# Side-chain requirements of a minibinder against a DnaD domain-containing protein

The target was a DnaD domain-containing protein from Bacillales, possibly represented here by a single domain. Its binding site was a largely helical surface of aromatic and aliphatic residues, approached by two helices of a 64-residue minibinder.

Target sequence: MSNDTQQTQQTQQTQQSPGRSFTVSSEIFATPNLDIYAQMIYFVLSSFSSDALAVNVHELARKGRMTIKQAIKAMQDLTEQKLISHKVFRHLVGEFQDDRLSWAAKGLLTYCKEHPNITVKELLALSDQSDENETTIRKALLELKHAGYFDDYPELSKIAI

Starting binder sequence: SKTIEELLDELEEVVDQVDLSLQTFFRLEALEDKAKASDSEAEIAEIVREQIAIAEKALAEQNQ

Modelled complex:
Amino acid sequence: MSNDTQQTQQTQQTQQSPGRSFTVSSEIFATPNLDIYAQMIYFVLSSFSSDALAVNVHELARKGRMTIKQAIKAMQDLTEQKLISHKVFRHLVGEFQDDRLSWAAKGLLTYCKEHPNITVKELLALSDQSDENETTIRKALLELKHAGYFDDYPELSKIAI
Amino acid sequence: SKTIEELLDELEEVVDQVDLSLQTFFRLEALEDKAKASDSEAEIAEIVREQIAIAEKALAEQNQ
Repeated sequence: MSNDTQQTQQTQQTQQSPGRSFTVSSEIFATPNLDIYAQMIYFVLSSFSSDALAVNVHELARKGRMTIKQAIKAMQDLTEQKLISHKVFRHLVGEFQDDRLSWAAKGLLTYCKEHPNITVKELLALSDQSDENETTIRKALLELKHAGYFDDYPELSKIAI
Repeated sequence: SKTIEELLDELEEVVDQVDLSLQTFFRLEALEDKAKASDSEAEIAEIVREQIAIAEKALAEQNQ
């Protein structure tokens, strides 16, 4: 009764490689403010069942049949809704392709990578030569916090601006 | 000639290839502020070309 079915399933699972089915949580339909591009990228990411870190944004765009700019926007939306991690976003897209960030924000993030224990006070001190630079730094820090780039930086994740 | 959007795409492409200093990023931001304050498409395009030149110079120095 069930023995032949079980062997067939095991053989099919062993032979199944590319083009297999996959499971996606229904949470994508309960998440607000996601357009069809963000939903499609979520499905494409879910189809890479093992190690999504071996894929890049060009492959996501191609498989999702959208432009690279549409895929980046979709990745931003998914990250903001916490459906993908910031580490996944950084690996697949990278911060310089994130058009939510001003030039100053990109520069400060680069600086933080070179000085991983830097504090907000030390970042603001980079403005000692210019009040304009202090305003720019504060605005850029807010951008980075809002976009989730400080989630991995304990000293900076507590910015109250 | 190139549109402002094509110039902005070119700028992003160059910047992605180079390690810019913090001072350079702040200079790009100051130029961006000037572009946002301008009502002239020709002036905006010239400002973006300046940003591209800054990034290209940094890229050339990195590859030296």

All structures and outcomes below were predicted computationally, not measured, and real binding may differ.

In the starting design, L11 and V15 of binder helix 1 and F25, L28 and E32 of helix 2 surrounded target W103. Binder L22 and F26 covered a neighbouring nonpolar surface, while E29 formed hydrogen bonds to the target backbone. Each candidate was made from, and compared with, the best design so far, termed the incumbent.

## 1. D16->W

The first candidate placed tryptophan on binder helix 1, where D16 had only grazed target F96. The ranking was essentially unchanged, and the starting design remained the incumbent. W16 found no lasting partner on the target, which suggested that a large ring at this peripheral position added little buried surface.

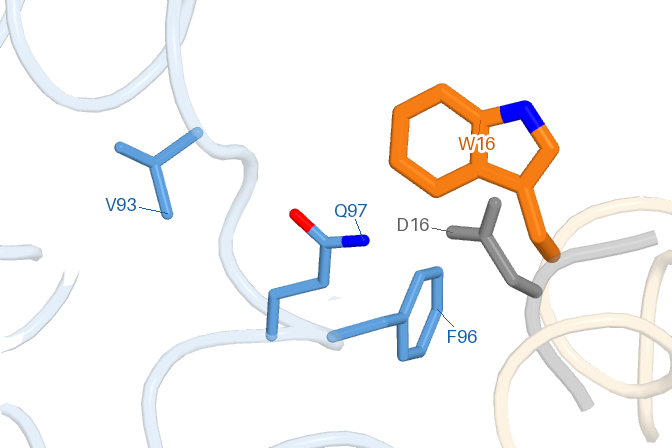
D16->W near target V93, F96 and Q97, with the old side chain in gray, the new one in orange and target residues in blue. Here and below, any dashes link polar atoms that lie close in one sampled model; some don't hold up in repeat predictions, and the text doesn't count them.

## 2. E29->L

Leucine replaced E29 of helix 2, which had rested against target A104 and hydrogen-bonded to the backbone of W103 and A104. The predicted effect was strongly negative. The candidate could not be placed reliably on the target. Leucine cannot accept hydrogen bonds through its side chain, and it probably offered too little packing to compensate for their loss.

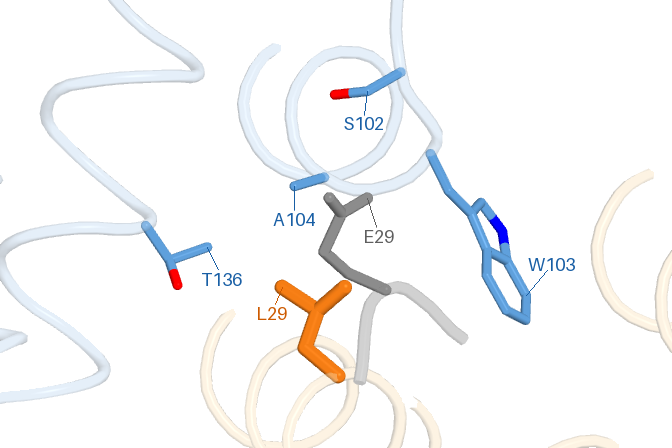
E29->L beside target S102, W103, A104 and T136.

## 3. L11->W

Binder L11, on helix 1, lay against target W103 and was changed to tryptophan. This candidate ranked lower than the incumbent. W11 still touched W103, so the loss of a partner did not explain the result. The rigid indole may have fitted the available space less well than leucine.

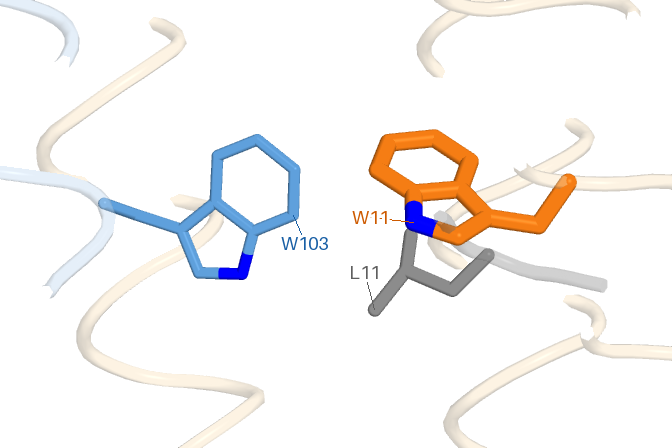
L11->W shown with target W103.

## 4. V15->A and F25->Y

Two changes were combined: alanine for V15 of helix 1, which touched target W103, and tyrosine for F25 of helix 2, which touched F96, W103, K106 and G107. The candidate came out far ahead in the prediction and became the incumbent, carrying both changes forward.

A15 contacted target F96 as well as W103, and binder D16 now settled against F96. Y25 kept W103, K106 and G107 but no longer met F96. A smaller residue at position 15 may have let helix 1 approach more closely, while the tyrosine hydroxyl may have suited a partly exposed edge. Neither change was tested alone, so the credit could not be divided.

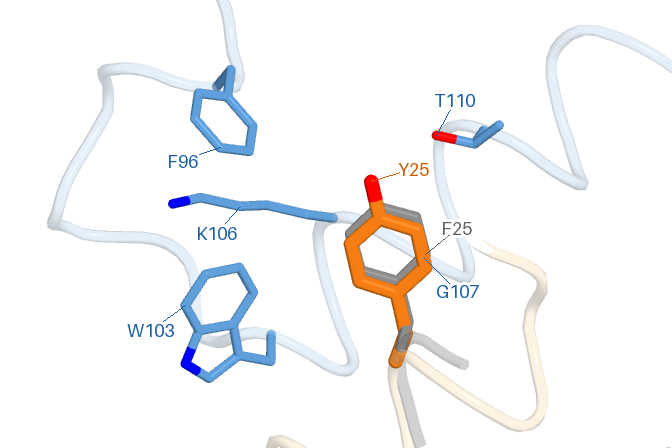
F25->Y among target F96, W103, K106, G107 and T110.

## 5. Y25->H and L28->F

On helix 2, Y25, which lay across target W103, K106 and G107, became histidine, and L28, adjoining W103, became phenylalanine. Together they were predicted to diminish binding. Both new residues kept the same partners, but binder E32 lost a hydrogen bond to W103 that was present in the incumbent. A smaller, more polar ring at 25 or added bulk at 28 could have disturbed the fit around the tryptophan.

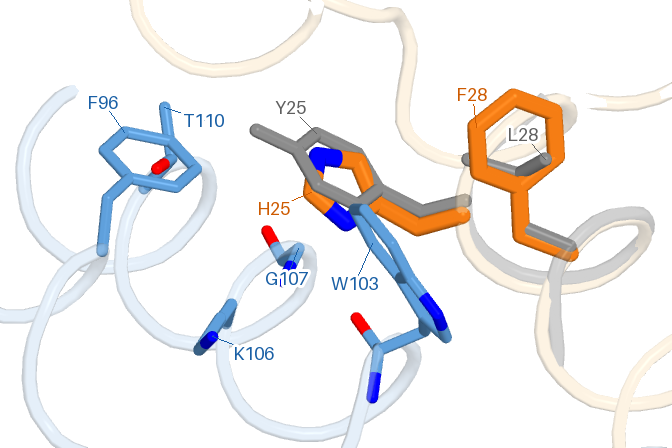
Y25->H and L28->F with target F96, W103, K106, G107 and T110.

## 6. A15->I and L22->I

Isoleucine was introduced at both A15, in contact with target F96 and W103, and L22 of helix 2, in contact with G107 and L108. The pair ranked far worse. I15 retained only W103, and binder D16 also parted from F96, whereas I22 kept its partners and added Y111. This was consistent with a branched residue at 15 holding helix 1 away from F96, as valine may have done, although a penalty from I22 could not be excluded.

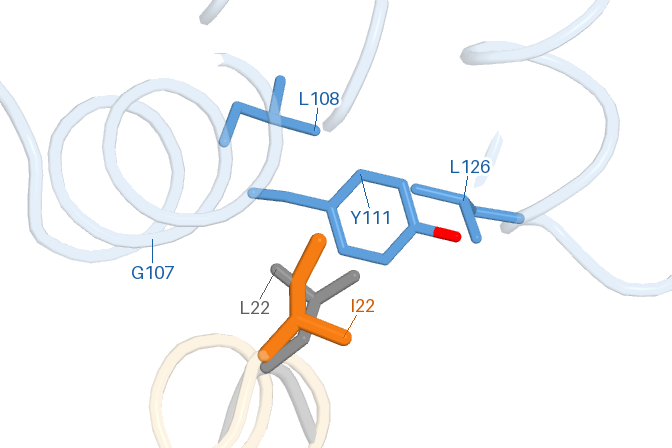
L22->I near target G107, L108, Y111 and L126.

## 7. E5->W

Near the start of helix 1, E5 formed a salt bridge with target K69; this candidate substituted tryptophan. It came out behind in the prediction. W5 made no persistent contact with the target, and the hydrogen bond from binder E32 to W103 disappeared. The change appeared to have given up a favourable charge pair without burying the new ring in return.

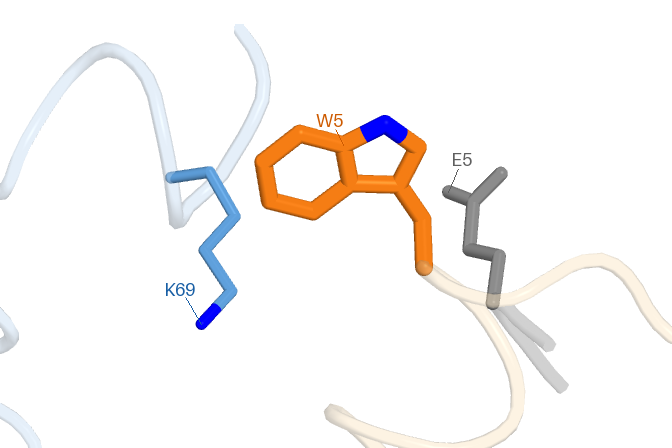
E5->W shown with target K69.

## 8. D16->F

Phenylalanine took the place of binder D16, which in this incumbent leaned on target F96. The predicted effect was about neutral, and the change was not retained. F16 reached F96 and Q97, but the salt bridge from binder E5 to K69 was lost. Like charges also drew together, binder E12 near target D99 and binder K36 near target K139. Poorer electrostatics may have cancelled any gain in packing.

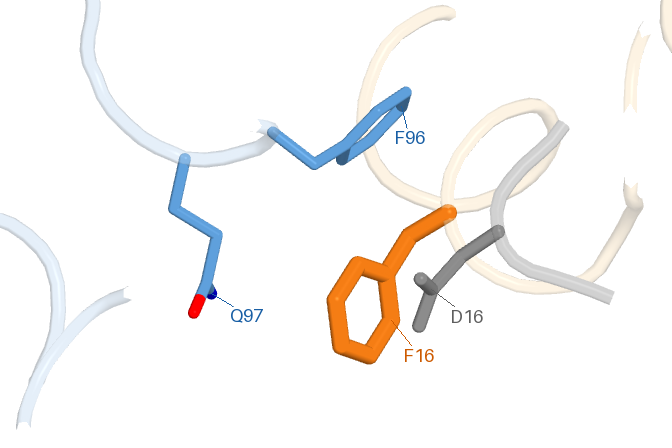
D16->F next to target F96 and Q97.

## 9. L11->F

Binder L11, still bordering target W103, was exchanged for phenylalanine. A large drop in rank followed. F11 stayed in contact with W103, but binder A15 lost its own contact with that residue, and E5 no longer paired with target K69. As with tryptophan at this position, an aromatic ring seemed to fit poorly, here perhaps displacing helix 1.

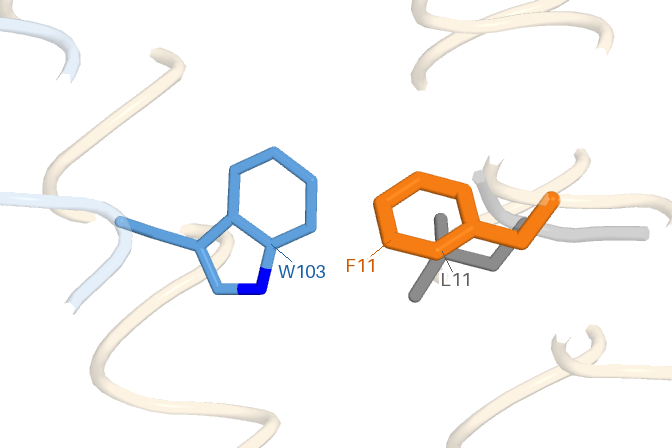
L11->F beside target W103.

## 10. L28->T

Threonine replaced L28, one of the helix 2 residues lining target W103. The change was predicted to diminish binding greatly, and no dependable bound arrangement emerged. Threonine is shorter and more polar than leucine, and its branching close to the backbone is unfavourable in helices. It may therefore have weakened both the nonpolar wall around W103 and the helix supporting it.

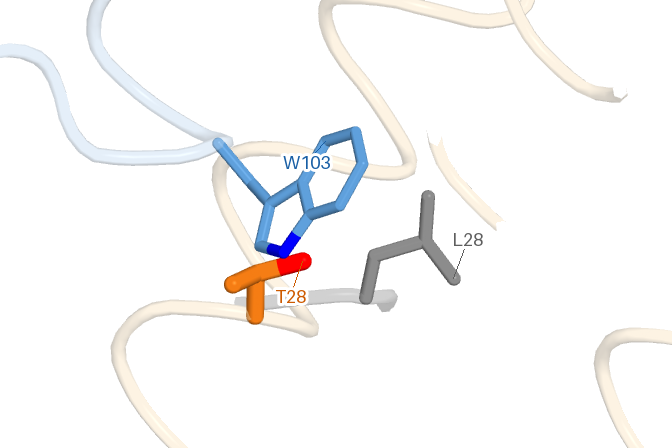
L28->T near target W103, with the candidate superimposed on the incumbent's pose.

## 11. F26->Y

This change added a hydroxyl to F26 of helix 2, whose ring sat against target A104, T136 and I137. The candidate ranked worse. Y26 kept A104 and I137 but not T136, and the salt bridge between binder E5 and target K69 was absent. Burying a hydroxyl without a hydrogen-bond partner is costly, which may explain why this mostly nonpolar patch preferred phenylalanine.

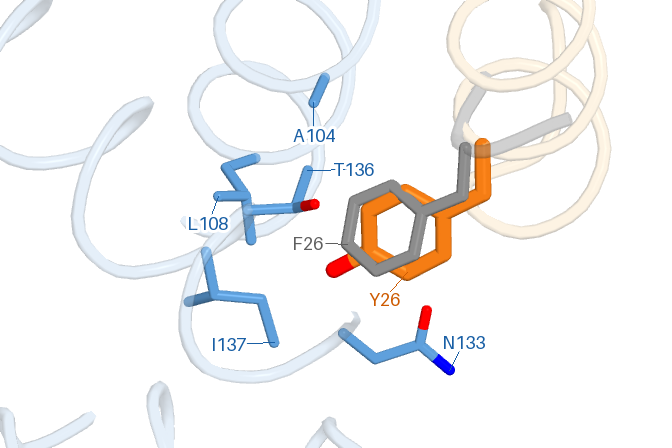
F26->Y among target A104, L108, N133, T136 and I137.

## 12. E12->L

On helix 1, E12 lay against target F96 and was changed to leucine. This was predicted to boost binding, and the candidate became the incumbent, with L12 joining A15 and Y25. The leucine touched both F96 and W103. A nonpolar side chain probably suited these aromatic rings better than a carboxylate, which pays a penalty when shielded from water. Because the change was made alone, the gain could be assigned to it.

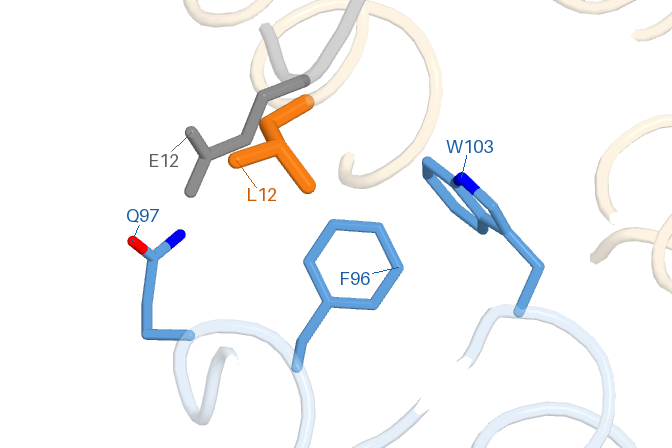
E12->L with target F96, Q97 and W103.

## 13. L11->F and D16->K

Phenylalanine at binder L11, a neighbour of target W103, was paired with lysine at D16, a neighbour of F96. The combination ranked lower. Each new residue kept its predecessor's partner, and binder L22 gained target Y111, but A15 again lost W103. That recurring loss pointed to F11 as a likely cause, although the contribution of K16 was not isolated.

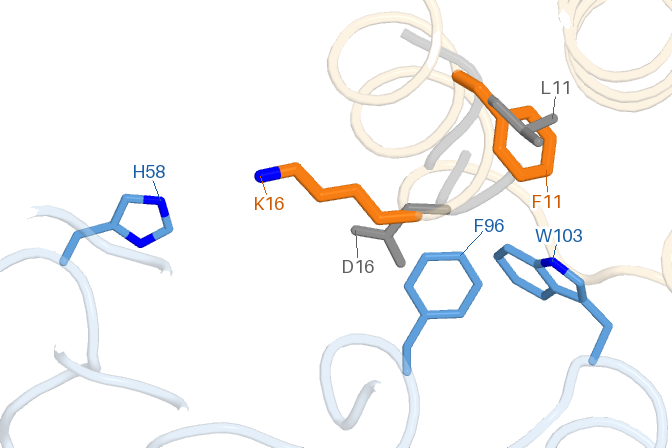
D16->K and L11->F with target H58, F96 and W103.

## 14. L12->F and Y25->Q

Binder L12, spanning target F96 and W103, became phenylalanine, while Y25, covering W103, K106 and G107, became glutamine. In the prediction this candidate fell far behind, and its position on the target was too uncertain for contacts to be assigned. Glutamine removed a broad aromatic face, and phenylalanine may have crowded position 12; either or both could have been responsible.

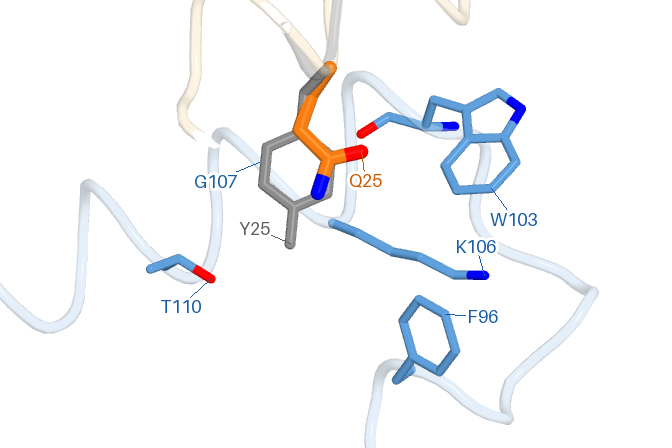
Y25->Q near target F96, W103, K106, G107 and T110.

## 15. E29->W

Tryptophan was substituted for binder E29, the residue hydrogen-bonded to the backbone of target W103 and A104. The candidate ranked roughly level with the incumbent, which was kept. W29 lacked those bonds but lay against W103, A104 and T136. Binder E32 now touched target S102 and exchanged its earlier hydrogen bond to W103 for one to that residue's backbone. Wider packing and a substitute backbone partner may explain why tryptophan was tolerated where leucine, in an earlier background, was not.

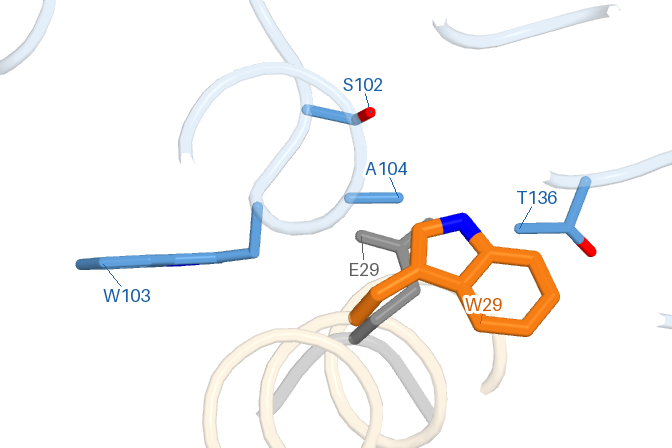
E29->W beside target S102, W103, A104 and T136.

## 16. E5->P and E32->P

Prolines replaced binder E5, the salt-bridge partner of target K69, and E32, which both touched and hydrogen-bonded to W103. The predicted effect was large and negative. Neither proline held a stable contact with the target, although binder L22 picked up Y111. Proline lacks the backbone amide hydrogen used in helical bonding, so distortion of a helix may have compounded the loss of the polar interactions.

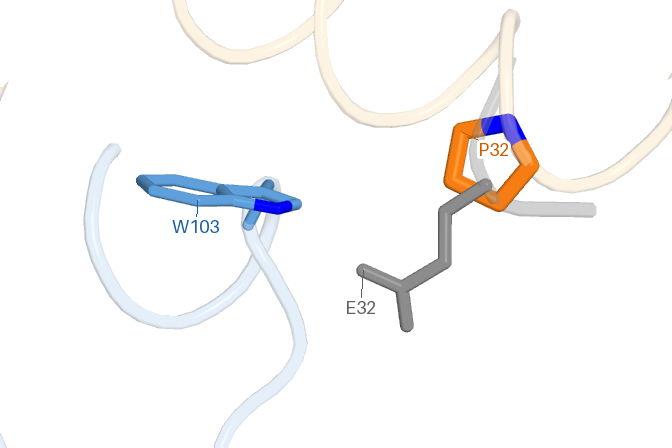
E32->P shown with target W103.

## 17. E5->F and L12->P

Both changes fell on helix 1: phenylalanine for E5, paired with target K69, and proline for L12, set against F96 and W103. This candidate ranked far lower. F5 had no consistent partner, and P12 merely brushed F96. Binder A15 lost F96, while Y25 gained it. A mid-helix proline plausibly disrupted this face of the binder, but its effect could not be separated from the loss of the salt bridge.

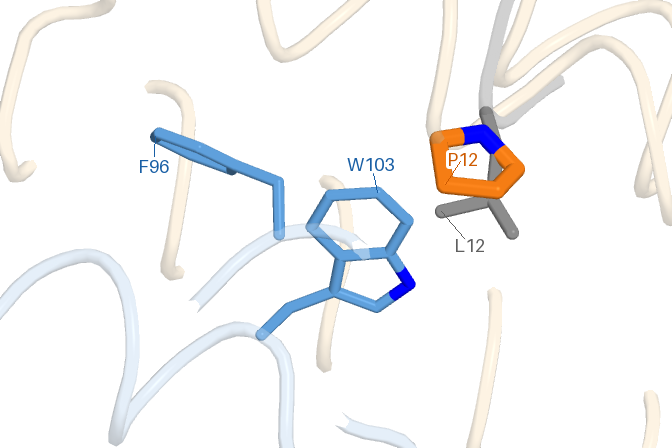
L12->P near target F96 and W103.

## 18. L28->A and E32->L

On helix 2, alanine replaced L28 and leucine replaced E32; both original residues touched target W103, and E32 also hydrogen-bonded to it. Predicted binding diminished sharply. A28 no longer engaged the target, and L32 met W103 without the hydrogen bond. Target F96 again lost binder A15 and gained Y25. The enclosure of W103 had probably loosened, in keeping with the earlier result for threonine at 28.

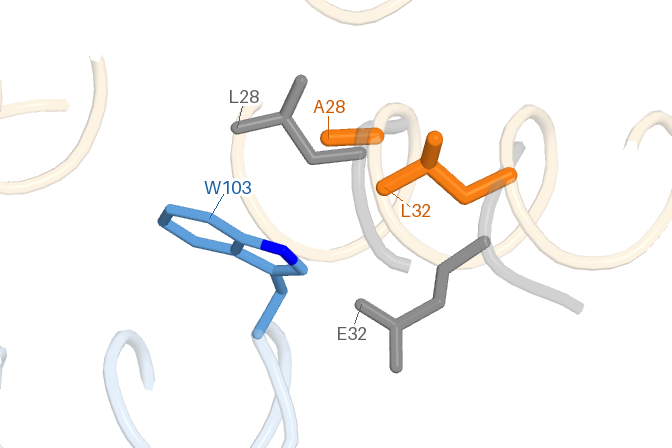
E32->L and L28->A with target W103.

## The resulting design and the preferences of the site

The best design overall was candidate 12, which carried E12->L, V15->A and F25->Y. It ranked far better than the starting design, and its interface was predicted with confidence.

Final binder sequence: SKTIEELLDELLEVADQVDLSLQTYFRLEALEDKAKASDSEAEIAEIVREQIAIAEKALAEQNQ

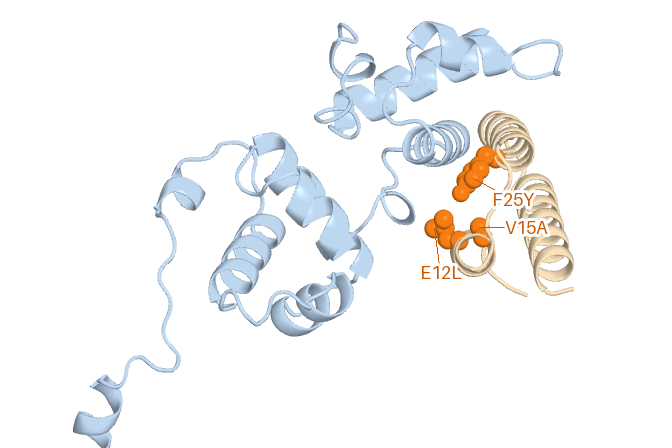
The whole final complex, with the target in pale blue, the binder in pale orange and side chains that differ from the start as orange spheres.

The predictions favoured a binder that enclosed target W103 closely and extended nonpolar contact to F96. On helix 1, this meant leucine at 11, where aromatic rings ranked worse, and leucine in preference to glutamate at 12. Alanine at 15 and tyrosine at 25 were favoured as a pair. On helix 2, leucine at 28 completed the enclosure, while L22 and F26 covered the adjacent target surface around A104, G107, L108, L126 and I137, with phenylalanine preferred to tyrosine at 26.

Around this core, the favoured design supplied acidic side chains: E5 and D9 formed salt bridges with target K69, E29 bonded to the backbone of W103 and A104, and E32 bonded to W103. Position 29 tolerated tryptophan but not leucine, and position 16 accepted aromatic residues without benefit.

The predictions argued against shortening L28 or trading the charge at 5 for a bulky ring. Candidates with prolines in the helices, isoleucine at 15 and 22, or histidine or glutamine at 25 also ranked lower, although that evidence came only from paired changes. Overall, the modelled site favoured a close fit around its aromatic residues over added side-chain size.